The target is a bacterial glyoxalase, possibly a single domain of the protein. The site combines an aromatic-rich loop, neighbouring strands, and a short helix followed by a lysine-rich tail.

Target sequence: MTEKKRPSKSHVAFEAKNKKQVDAWYKAALKAGAKDNGGPGYRTEYWPGYYAAFVYDPDGHNIEVVWWDYSKVAKKRK

The binder is an antibody Fv, starting from: VH: EVKLEESGGGLVQPGGSLKLSCAASGFTYSNAMMSWVRQTPDKRLELVAATNEDLGPEYYPDSVKGRFTISRDRAKNTLYLQMSSLKSEDTAMYYCTRRFVVKGNIIEYWGQGTLVTVSA VL: DIVMTQSQKFMSTSVGDRVTVTCKASQNVDNSVAWYQQKPGQSPKGLIYSASNRASGVPDRFIGSGSGTDFTLTISNVQSGDLAEYFCQQYDYFPLTFGAGTKLELK

Structure prediction before any mutation:
């Protein structure tokens, strides 16, 4: 067993209202001393419209903020 | 080592129902995009359902919306496609897929397919 | 829906040659494009993801390129085992959409 936490064991995700909130959260988290774990961007390999950023908090937890860009989903169910 | 195996295809009358299964072996866990893709007799490929294992959203194109439902049994590591109100246009080879991201790389598996024929 | 257009239905080539398969998206899909190979009697197999990133085990002679709307799959030093149909797919938008395919034949 290692002393430090593995990133995949401690992963918390929060939903943002828009793309700008993800970008602002990431910038603020780094300024506050969080360790970079992936800048804002689309992760289409997970799902079209999945826009997210990732940091490690001071305890090594993987913290994520995600925005769902529904403009990436064709018109459905009308 | 990871293998996807579809089953449940067959001949069915218009208006009928089928439930397809896709069992995964050699791997029991993933945060993956999972989907059903069909290949019609003219060889065209079409997505008919998608979900993400951990995130939970589902997608259905208009051609099957309201008639097809994707689901899974995590304990059996099995993905399902419930099909109802089947039409002749639904005749196709149905593949299941799983796409993972491992160490920054996309790894994707396809099953061998199960044939669905909708004919009077 | 985003249309992925593969303008060549068939392409003839010889062992050792270089062939380029093209794919055009009806709108910008960034680099969220995959290429699949399907041999007769088999399911599709992913070759390229993210426009240019080869899947594990795919030979270096398969080269993907492009972004936005114009994409290519180049196969250098064509081998007899490369006889297959090749499909592009975009995954920037739902529904995920595929091209109609390009069948590679040896002359």
């Amino acid at each position: 067993m290692t002393e430090k936490k593995r990133p995949s064991k401690s992963h918390v995700a929060f939903e943002a209202k828009n793309k700008k909130q993800v970008d602002a959260w990431y910038k603020a988290a780094l300024k506050a001393g969080a360790k970079d774990n992936g800048g804002p961007g689309y992760r289409t390999e997970y799902w079209p419209g999945y826009y997210a950023a990732f940091v490690y908090d001071p305890d090594g937890h993987n913290i994520e903020v995600v925005w769902w860009d529904y403009s990436k989903v064709a018109k459905k169910r009308k | 080592e990871v293998k996807l195996e579809e089953s449940g295809g067959g001949l069915v009358q218009p208006g009928g129902s089928l439930k397809l299964s896709c069992a995964a072996s050699g791997f029991t866990y993933s945060n993956a995009m999972m989907s059903w893709v069909r290949q019609t007799p003219d060889k065209r490929l079409e997505l008919v359902a998608a979900t993400n294992e951990d995130l939970g959203p589902e997608y259905y194109p208009d051609s099957v919306k309201g008639r097809f439902t994707i689901s899974r049994d995590r304990a059996k590591n099995t993905l399902y496609l419930q099909m109802s109100s089947l039409k002749s246009e639904d005749t196709a080879m149905y593949y299941c897929t799983r796409r993972f991201v491992v160490k920054g790389n996309i790894i994707e598996y396809w099953g061998q397919g199960t044939l669905v024929t909708v004919s009077a | 829906d985003i249309v992925m257009t593969q303008s060549q239905k068939f392409m003839s080539t010889s062992v050792g040659d270089r062939v380029t398969v093209t794919c055009k998206a009806s709108q910008n899909v960034d680099n969220s494009v995959a290429w699949y190979q399907q041999k007769p009697g088999q399911s599709p197999k992913g070759l390229i993801y993210s426009a240019s990133n080869r899947a594990s085990g795919v030979p270096d002679r398969f080269i993907g390129s492009g972004s936005g709307t114009d994409f290519t799959l180049t196969i250098s030093n064509v081998q007899s085992g490369d006889l297959a149909e090749y499909f592009c797919q975009q995954y920037d938008y739902f529904p995920l959409t595929f091209g109609a395919g390009t069948k590679l034949e040896l002359k």

All complexes here are computer models, and all binding outcomes are predictions rather than measurements. Numbering is sequential along each chain. Binder residues are labelled heavy or light, and unlabelled residues belong to the target. Each variant is built on and compared with the baseline, the best design so far.

## Variant 1

Serine goes in place of heavy Arg99, which grazes Glu45, and of heavy Val101, which rests on Glu45 and Tyr46. Alanine goes in place of light Tyr93, which lies against Lys72. Is the predicted effect on affinity positive, negative or null?

Result: Strongly negative. No reliable pose emerges. Shrinking all three side chains probably removes too much packing surface.

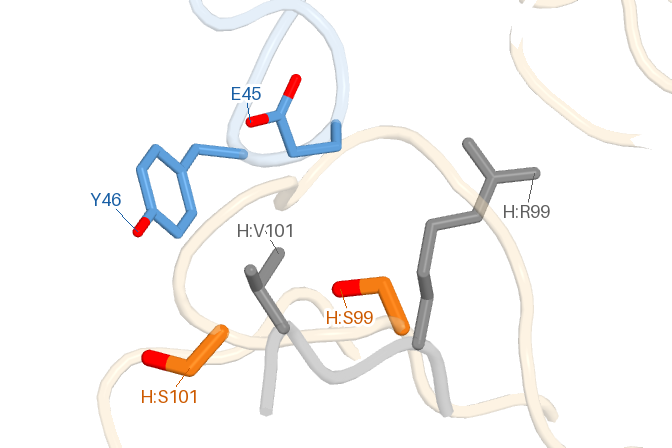
Heavy Ser99 and Ser101 near Glu45 and Tyr46, overlaid on the earlier pose, with old side chains gray, new ones orange and target residues blue. These views use one predicted model apiece and draw its polar contacts as dashes; the text counts only contacts that most of the models share.

## Variant 2

This variant has glycine in place of heavy Pro57, phenylalanine in place of heavy Tyr59 and leucine in place of light Tyr91. The originals touch Trp47 and Trp68, Trp47 and Val73, and Thr44, respectively. Would predicted binding differ from the baseline's?

Result: Yes, it is far weaker. The model finds no convincing placement. Glycine may loosen CDR-H2 and strip cover from the tryptophans, though any of the mutations could be responsible.

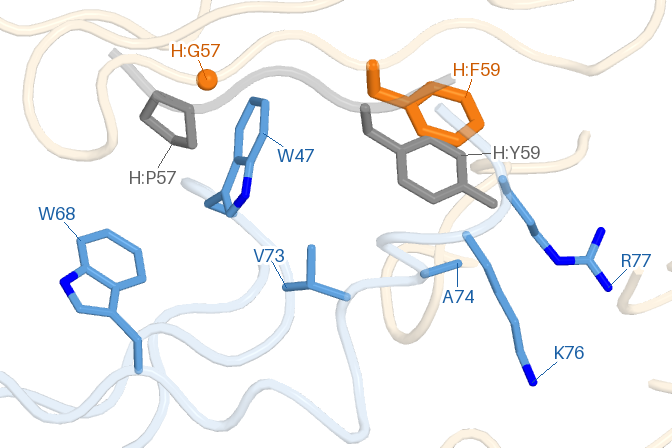
Heavy Gly57 and Phe59 with Trp47, Trp68 and Val73.

## Variant 3

Isoleucine goes in place of heavy Glu58, which brushes Trp47, and valine in place of heavy Ile107, which has no steady contact. Leucine goes in place of light Phe94, which packs against Trp47, Pro48 and Val73 and hydrogen-bonds backbone to backbone with Lys72. Do these mutations weaken predicted binding?

Result: No, they strengthen it, and this becomes the baseline. Light Leu94 keeps those contacts and adds a backbone hydrogen bond with Ala74, while the heavy positions gain none. A smaller hydrophobic side chain may let the backbones approach, but its contribution is not isolated.

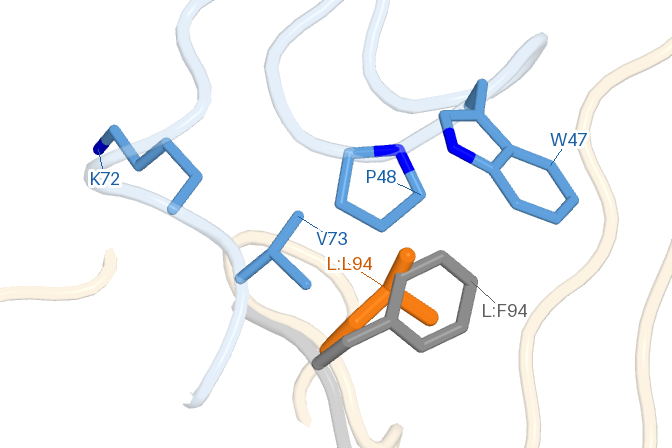
Leucine in place of light Phe94, with Trp47, Pro48, Lys72 and Val73.

## Variant 4

Threonine goes in place of heavy Val102, which has no lasting contact, valine in place of heavy Ile106, which meets Glu45, and lysine in place of light Tyr93, against Lys72. Is the binder predicted to become less sticky?

Result: Yes, much less. The new residues keep the same partners, but the pose shifts. Light Tyr91 reaches Glu45, heavy Asn52 loses Trp47 and its hydrogen bond to the Tyr46 backbone, and heavy Leu55 leaves Tyr50. Repulsion between light Lys93 and Lys72 may contribute.

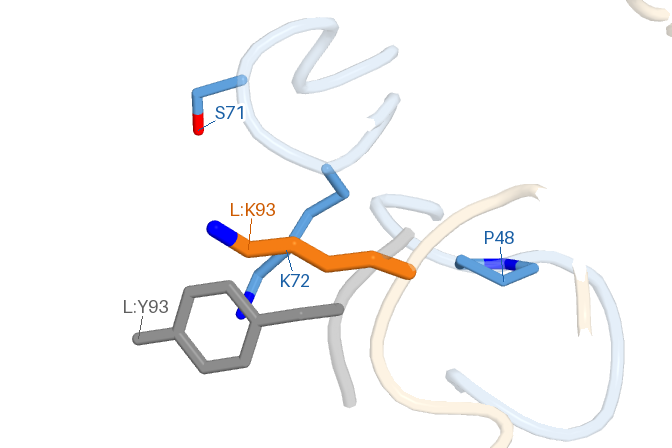
Lysine in place of light Tyr93, with Pro48, Ser71 and Lys72.

## Variant 5

Light Asp92 in CDR-L3 forms a salt bridge with Lys72. With glutamate in its place, is the expected effect on affinity positive, negative or null?

Result: Negative. The salt bridge survives, but heavy Leu55 loses Tyr50. The longer side chain may nudge the binder out of position.

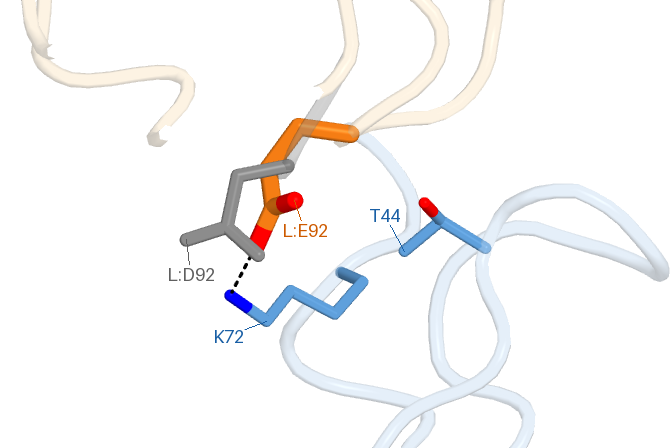
Glutamate in place of light Asp92, with Thr44 and Lys72.

## Variant 6

Leucine goes in place of heavy Ile58, at the edge of Trp47, arginine in place of heavy Tyr59, against Trp47 and Val73, and aspartate in place of light Tyr91, against Thr44. Would the modelled binder hold the target any differently?

Result: Yes, far more weakly. No dependable pose is found. Replacing two packing rings with charges probably suits these uncharged partners poorly.

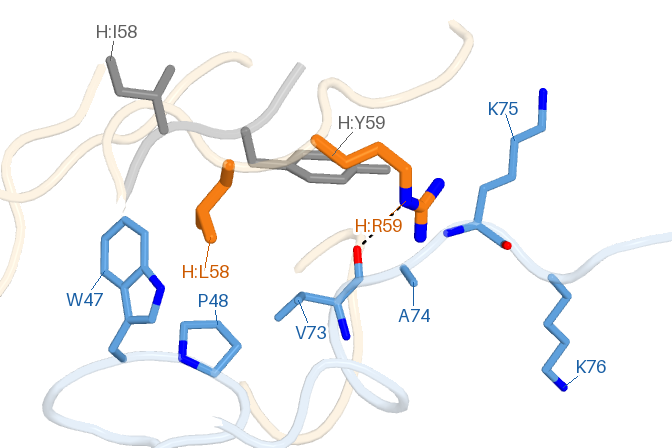
Heavy Leu58 and Arg59 with Trp47, Val73 and Lys76.

## Variant 7

Leucine goes in place of heavy Met33, which touches Trp47, and arginine in place of heavy Pro57, which touches Trp47 and Trp68. Glycine goes in place of light Asp30, which has no stable contact. Does this weaken computed binding?

Result: No, it strengthens it, and the mutations carry forward. Heavy Leu33 keeps Trp47, while heavy Arg57 keeps both tryptophans and hydrogen-bonds to Tyr70. Heavy Leu55 also gains Tyr46, and light Asp92 packs against Lys72. Arginine can lie along aromatic rings while donating hydrogen bonds, a plausible but unisolated source of the gain.

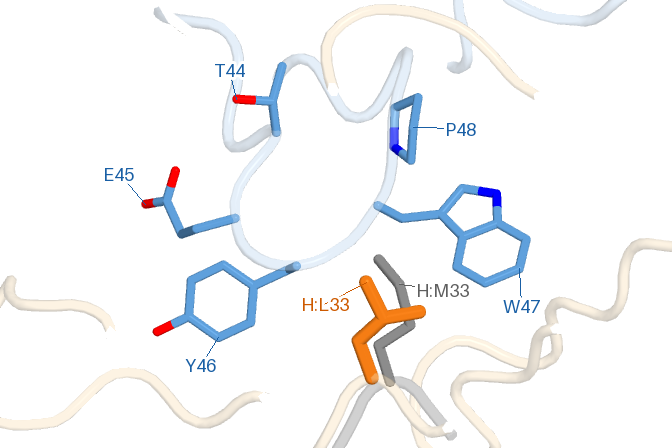
Leucine in place of heavy Met33, with Tyr46 and Trp47.

## Variant 8

Three CDR-H2 positions change: glycine in place of heavy Leu55, tyrosine in place of heavy Arg57 and phenylalanine in place of heavy Ile58. The leucine covers Tyr46, Tyr50 and Trp68, the arginine meets both tryptophans and Tyr70, and the isoleucine skims Trp47. Does predicted stickiness fall?

Result: Yes, sharply. The complex cannot be modelled with confidence. Glycine likely leaves the aromatic patch uncovered, and tyrosine may not reproduce arginine's fit.

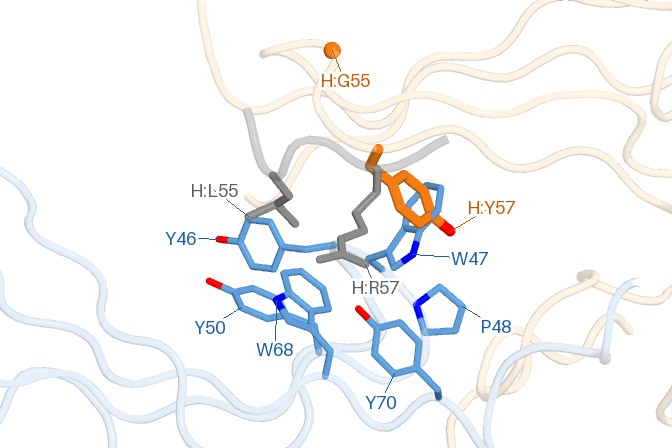
Heavy Gly55 and Tyr57, overlaid on the earlier pose, with Tyr46, Trp47, Tyr50, Trp68 and Tyr70.

## Variant 9

Phenylalanine goes in place of heavy Leu55 and asparagine in place of heavy Arg57, both on that aromatic patch. Glutamine goes in place of light Leu94, which touches Trp47, Pro48 and Lys72 through Ala74. Is the predicted effect on affinity positive, negative or null?

Result: Strongly negative. Heavy Phe55 trades Tyr46 for Ala13, heavy Asn57 retains only Trp47, and light Gln94 loses Trp47 and Ala74. Heavy Asn52 also loses its hydrogen bond. New packing by heavy Tyr59 on Ala74 and light Leu96 on Pro48 apparently cannot offset the thinner aromatic coverage.

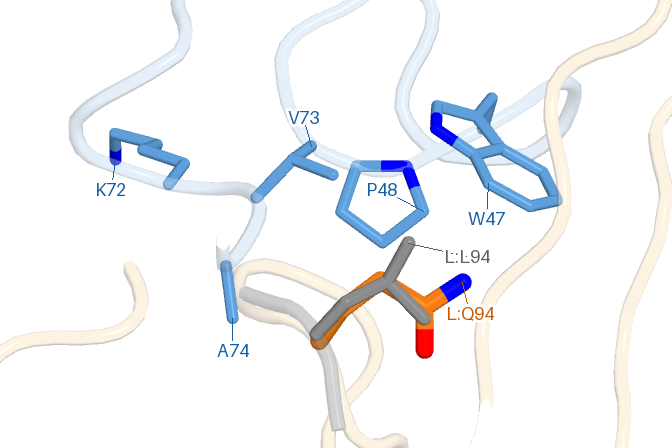
Glutamine in place of light Leu94, with Trp47, Pro48, Val73 and Ala74.

## Variant 10

Leucine goes in place of light Ser32, which hydrogen-bonds to Thr44, and threonine in place of light Tyr91, which packs there. Isoleucine goes in place of light Leu94, between Trp47 and Val73. Would expected binding change?

Result: Yes, it is much weaker. Light Thr91 still meets Thr44, and light Leu32 touches Tyr42 and Thr44 but cannot make serine's hydrogen bond. Light Ile94 lacks the Ala74 bond, and heavy Tyr59 leaves Val73. The lost hydrogen bonds may outweigh the added hydrophobic contact.

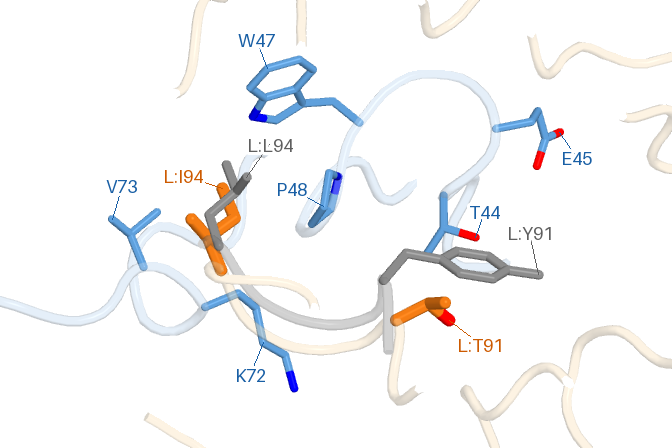
Light Thr91 and Ile94 with Thr44, Trp47, Pro48 and Val73.

## Variant 11

Heavy Ile58 in CDR-H2 makes only glancing contact with Trp47. Does tryptophan in its place weaken predicted binding?

Result: No, it strengthens it, giving a new baseline. Heavy Trp58 also just grazes Trp47, so the contacts do not explain the gain.

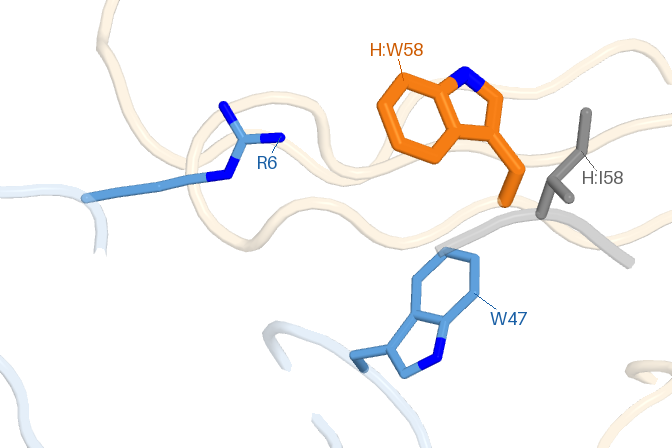
Tryptophan in place of heavy Ile58, with Arg6 and Trp47.

## Variant 12

Threonine goes in place of heavy Asn52, which touches Trp47 and bonds to the Tyr46 backbone. Phenylalanine goes in place of both heavy Arg57, the partner of Tyr70 and the tryptophans, and light Leu96, which brushes Pro48. Is the modelled binder less sticky?

Result: Yes, far less. Heavy Phe57 packs against all of arginine's partners, light Phe96 against Pro48 and light Ser32 against Thr44. However, the hydrogen bonds from heavy positions 52 and 57 disappear, and heavy Asn31 and Leu55 lose Tyr46. Extra packing seems a poor substitute for these polar anchors.

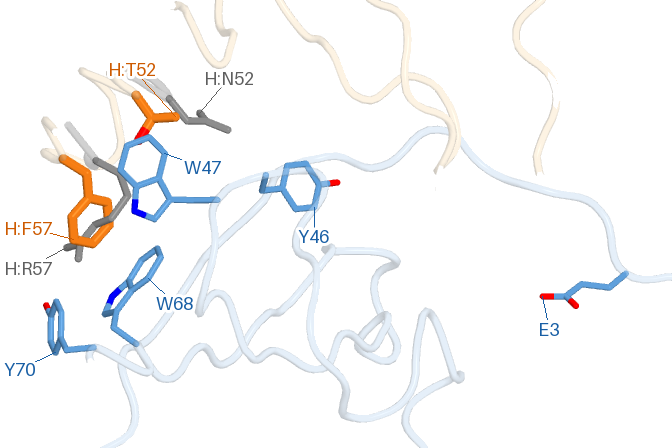
Heavy Thr52 and Phe57 with Tyr46, Trp47, Trp68 and Tyr70.

## Variant 13

With asparagine in place of light Asp92, the salt-bridge partner of Lys72, is the computed effect on affinity positive, negative or null?

Result: Essentially null, and the baseline stays. Light Asn92 only skims Thr44, Pro48, Gly49 and Lys72. The salt bridge goes, but so does a like-charge approach between heavy Lys65 and Lys76, which may compensate. Given glutamate's outcome, size may matter more than charge here.

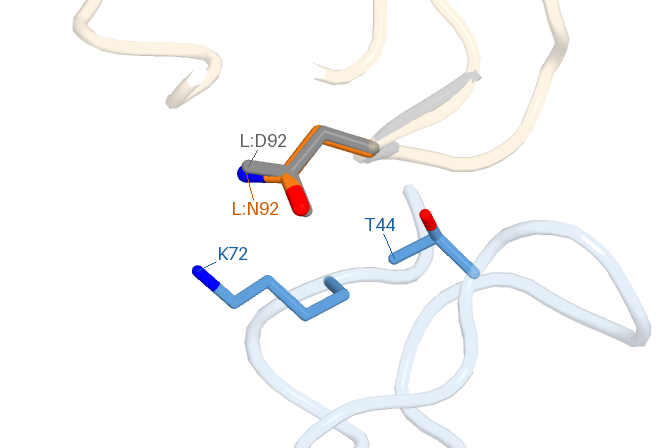
Asparagine in place of light Asp92, with Thr44 and Lys72.

## Variant 14

Arginine goes in place of heavy Leu55, against Tyr46, Tyr50 and Trp68. Tyrosine goes in place of heavy Trp58, which brushes Trp47, and asparagine in place of light Tyr91, against Thr44. Would predicted binding differ?

Result: Yes, it is far weaker. Heavy Arg55 gains a salt bridge with Glu64 and a hydrogen bond to Tyr50 but loses Tyr46. Light Asn91 swaps packing for a bond to the Thr44 backbone, and heavy Tyr58 remains peripheral. The new polar contacts may not repay the cost of shedding water and losing packing.

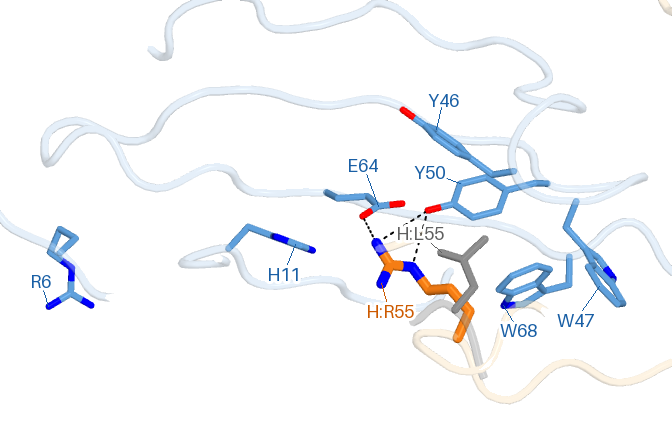
Arginine in place of heavy Leu55, with Tyr46, Tyr50, Glu64 and Trp68.

## Variant 15

Lysine goes in place of heavy Leu33, against Trp47. Glutamine goes in place of both heavy Asp54, which has no steady contact, and heavy Val101, against Glu45 and Tyr46. Does this weaken expected binding?

Result: Yes, greatly. Heavy Lys33 adds Tyr46, heavy Gln101 keeps valine's partners, and heavy Arg99 packs against Glu45. Heavy Gln54 grazes His11, Ala13, Tyr50 and Glu64. The contacts alone do not explain the drop, though burying polar groups against aromatic rings may be costly.

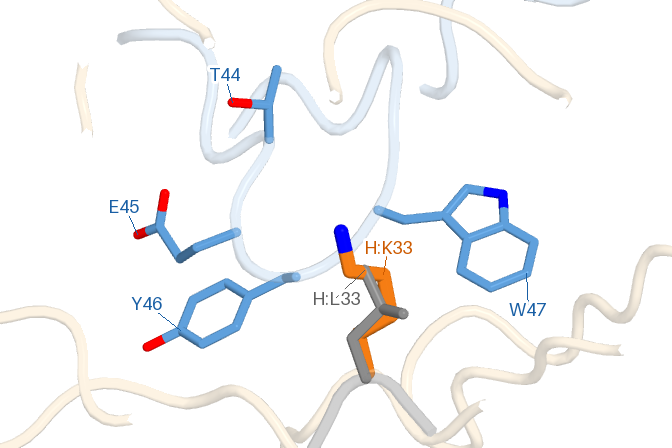
Lysine in place of heavy Leu33, with Glu45, Tyr46 and Trp47.

## Variant 16

Arginine goes in place of heavy Thr51, which skims Trp47, and proline in place of heavy Arg57, which meets both tryptophans and Tyr70. Aspartate goes in place of light Leu94, against Trp47, Pro48 and Val73. Is the binder predicted to lose stickiness?

Result: Yes, by a wide margin. No credible pose forms. Proline cannot supply the Tyr70 hydrogen bond, and aspartate probably puts a charge into a hydrophobic niche.

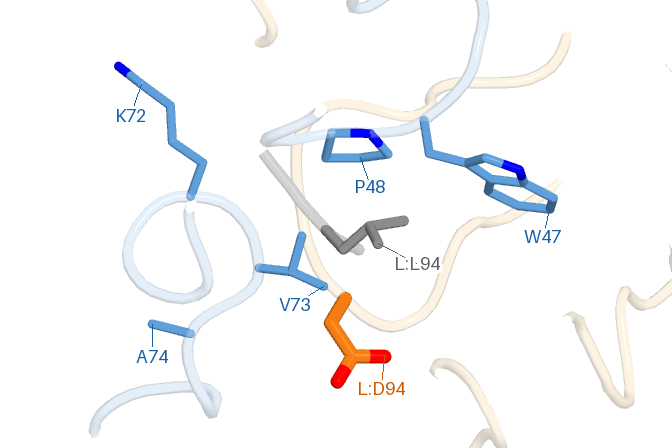
Aspartate in place of light Leu94, with Trp47, Pro48 and Val73.

## What the target wants

The best design is variant 11, predicted to bind far better than the start, with a confidently modelled interface. It carries heavy Leu33, Arg57, Trp58 and Val107, and light Gly30 and Leu94.

Final sequence: VH: EVKLEESGGGLVQPGGSLKLSCAASGFTYSNALMSWVRQTPDKRLELVAATNEDLGRWYYPDSVKGRFTISRDRAKNTLYLQMSSLKSEDTAMYYCTRRFVVKGNIVEYWGQGTLVTVSA VL: DIVMTQSQKFMSTSVGDRVTVTCKASQNVGNSVAWYQQKPGQSPKGLIYSASNRASGVPDRFIGSGSGTDFTLTISNVQSGDLAEYFCQQYDYLPLTFGAGTKLELK

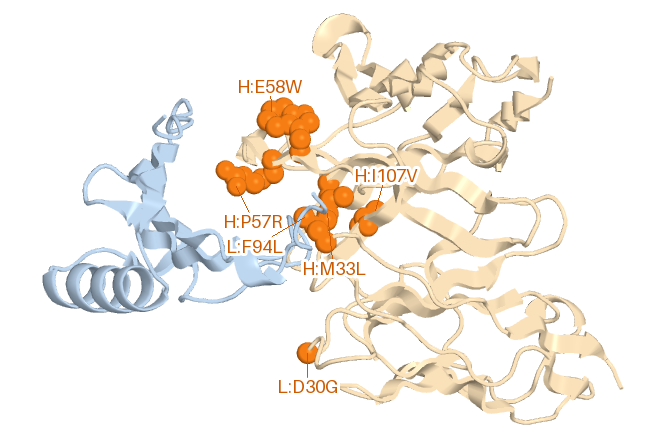
The final complex, with the target pale blue, the binder pale orange and side chains that differ from the start as orange spheres.

The predictions favor surrounding Trp47 with hydrophobic surface from heavy Leu33, Ala50 and Tyr59 and light Leu94, whose backbone also bonds to Lys72 and Ala74. Heavy Leu55 covers the neighbouring aromatics, and heavy Val101 and Ile106 pack against Glu45. Tryptophan is preferred over isoleucine at heavy position 58, for unclear reasons.

The favored polar anchors are heavy Asn52 for the Tyr46 backbone, heavy Arg57 for Tyr70 and light Ser32 for Thr44. Tyrosine suits light positions 91 and 93, while position 92 accepts aspartate or asparagine better than glutamate.

The models argue against shrinking the packing residues, replacing them with charged or polar ones, or trading the anchors for bulk. Most of these mutations come in groups, so the warnings apply more firmly to the combinations than to any single change.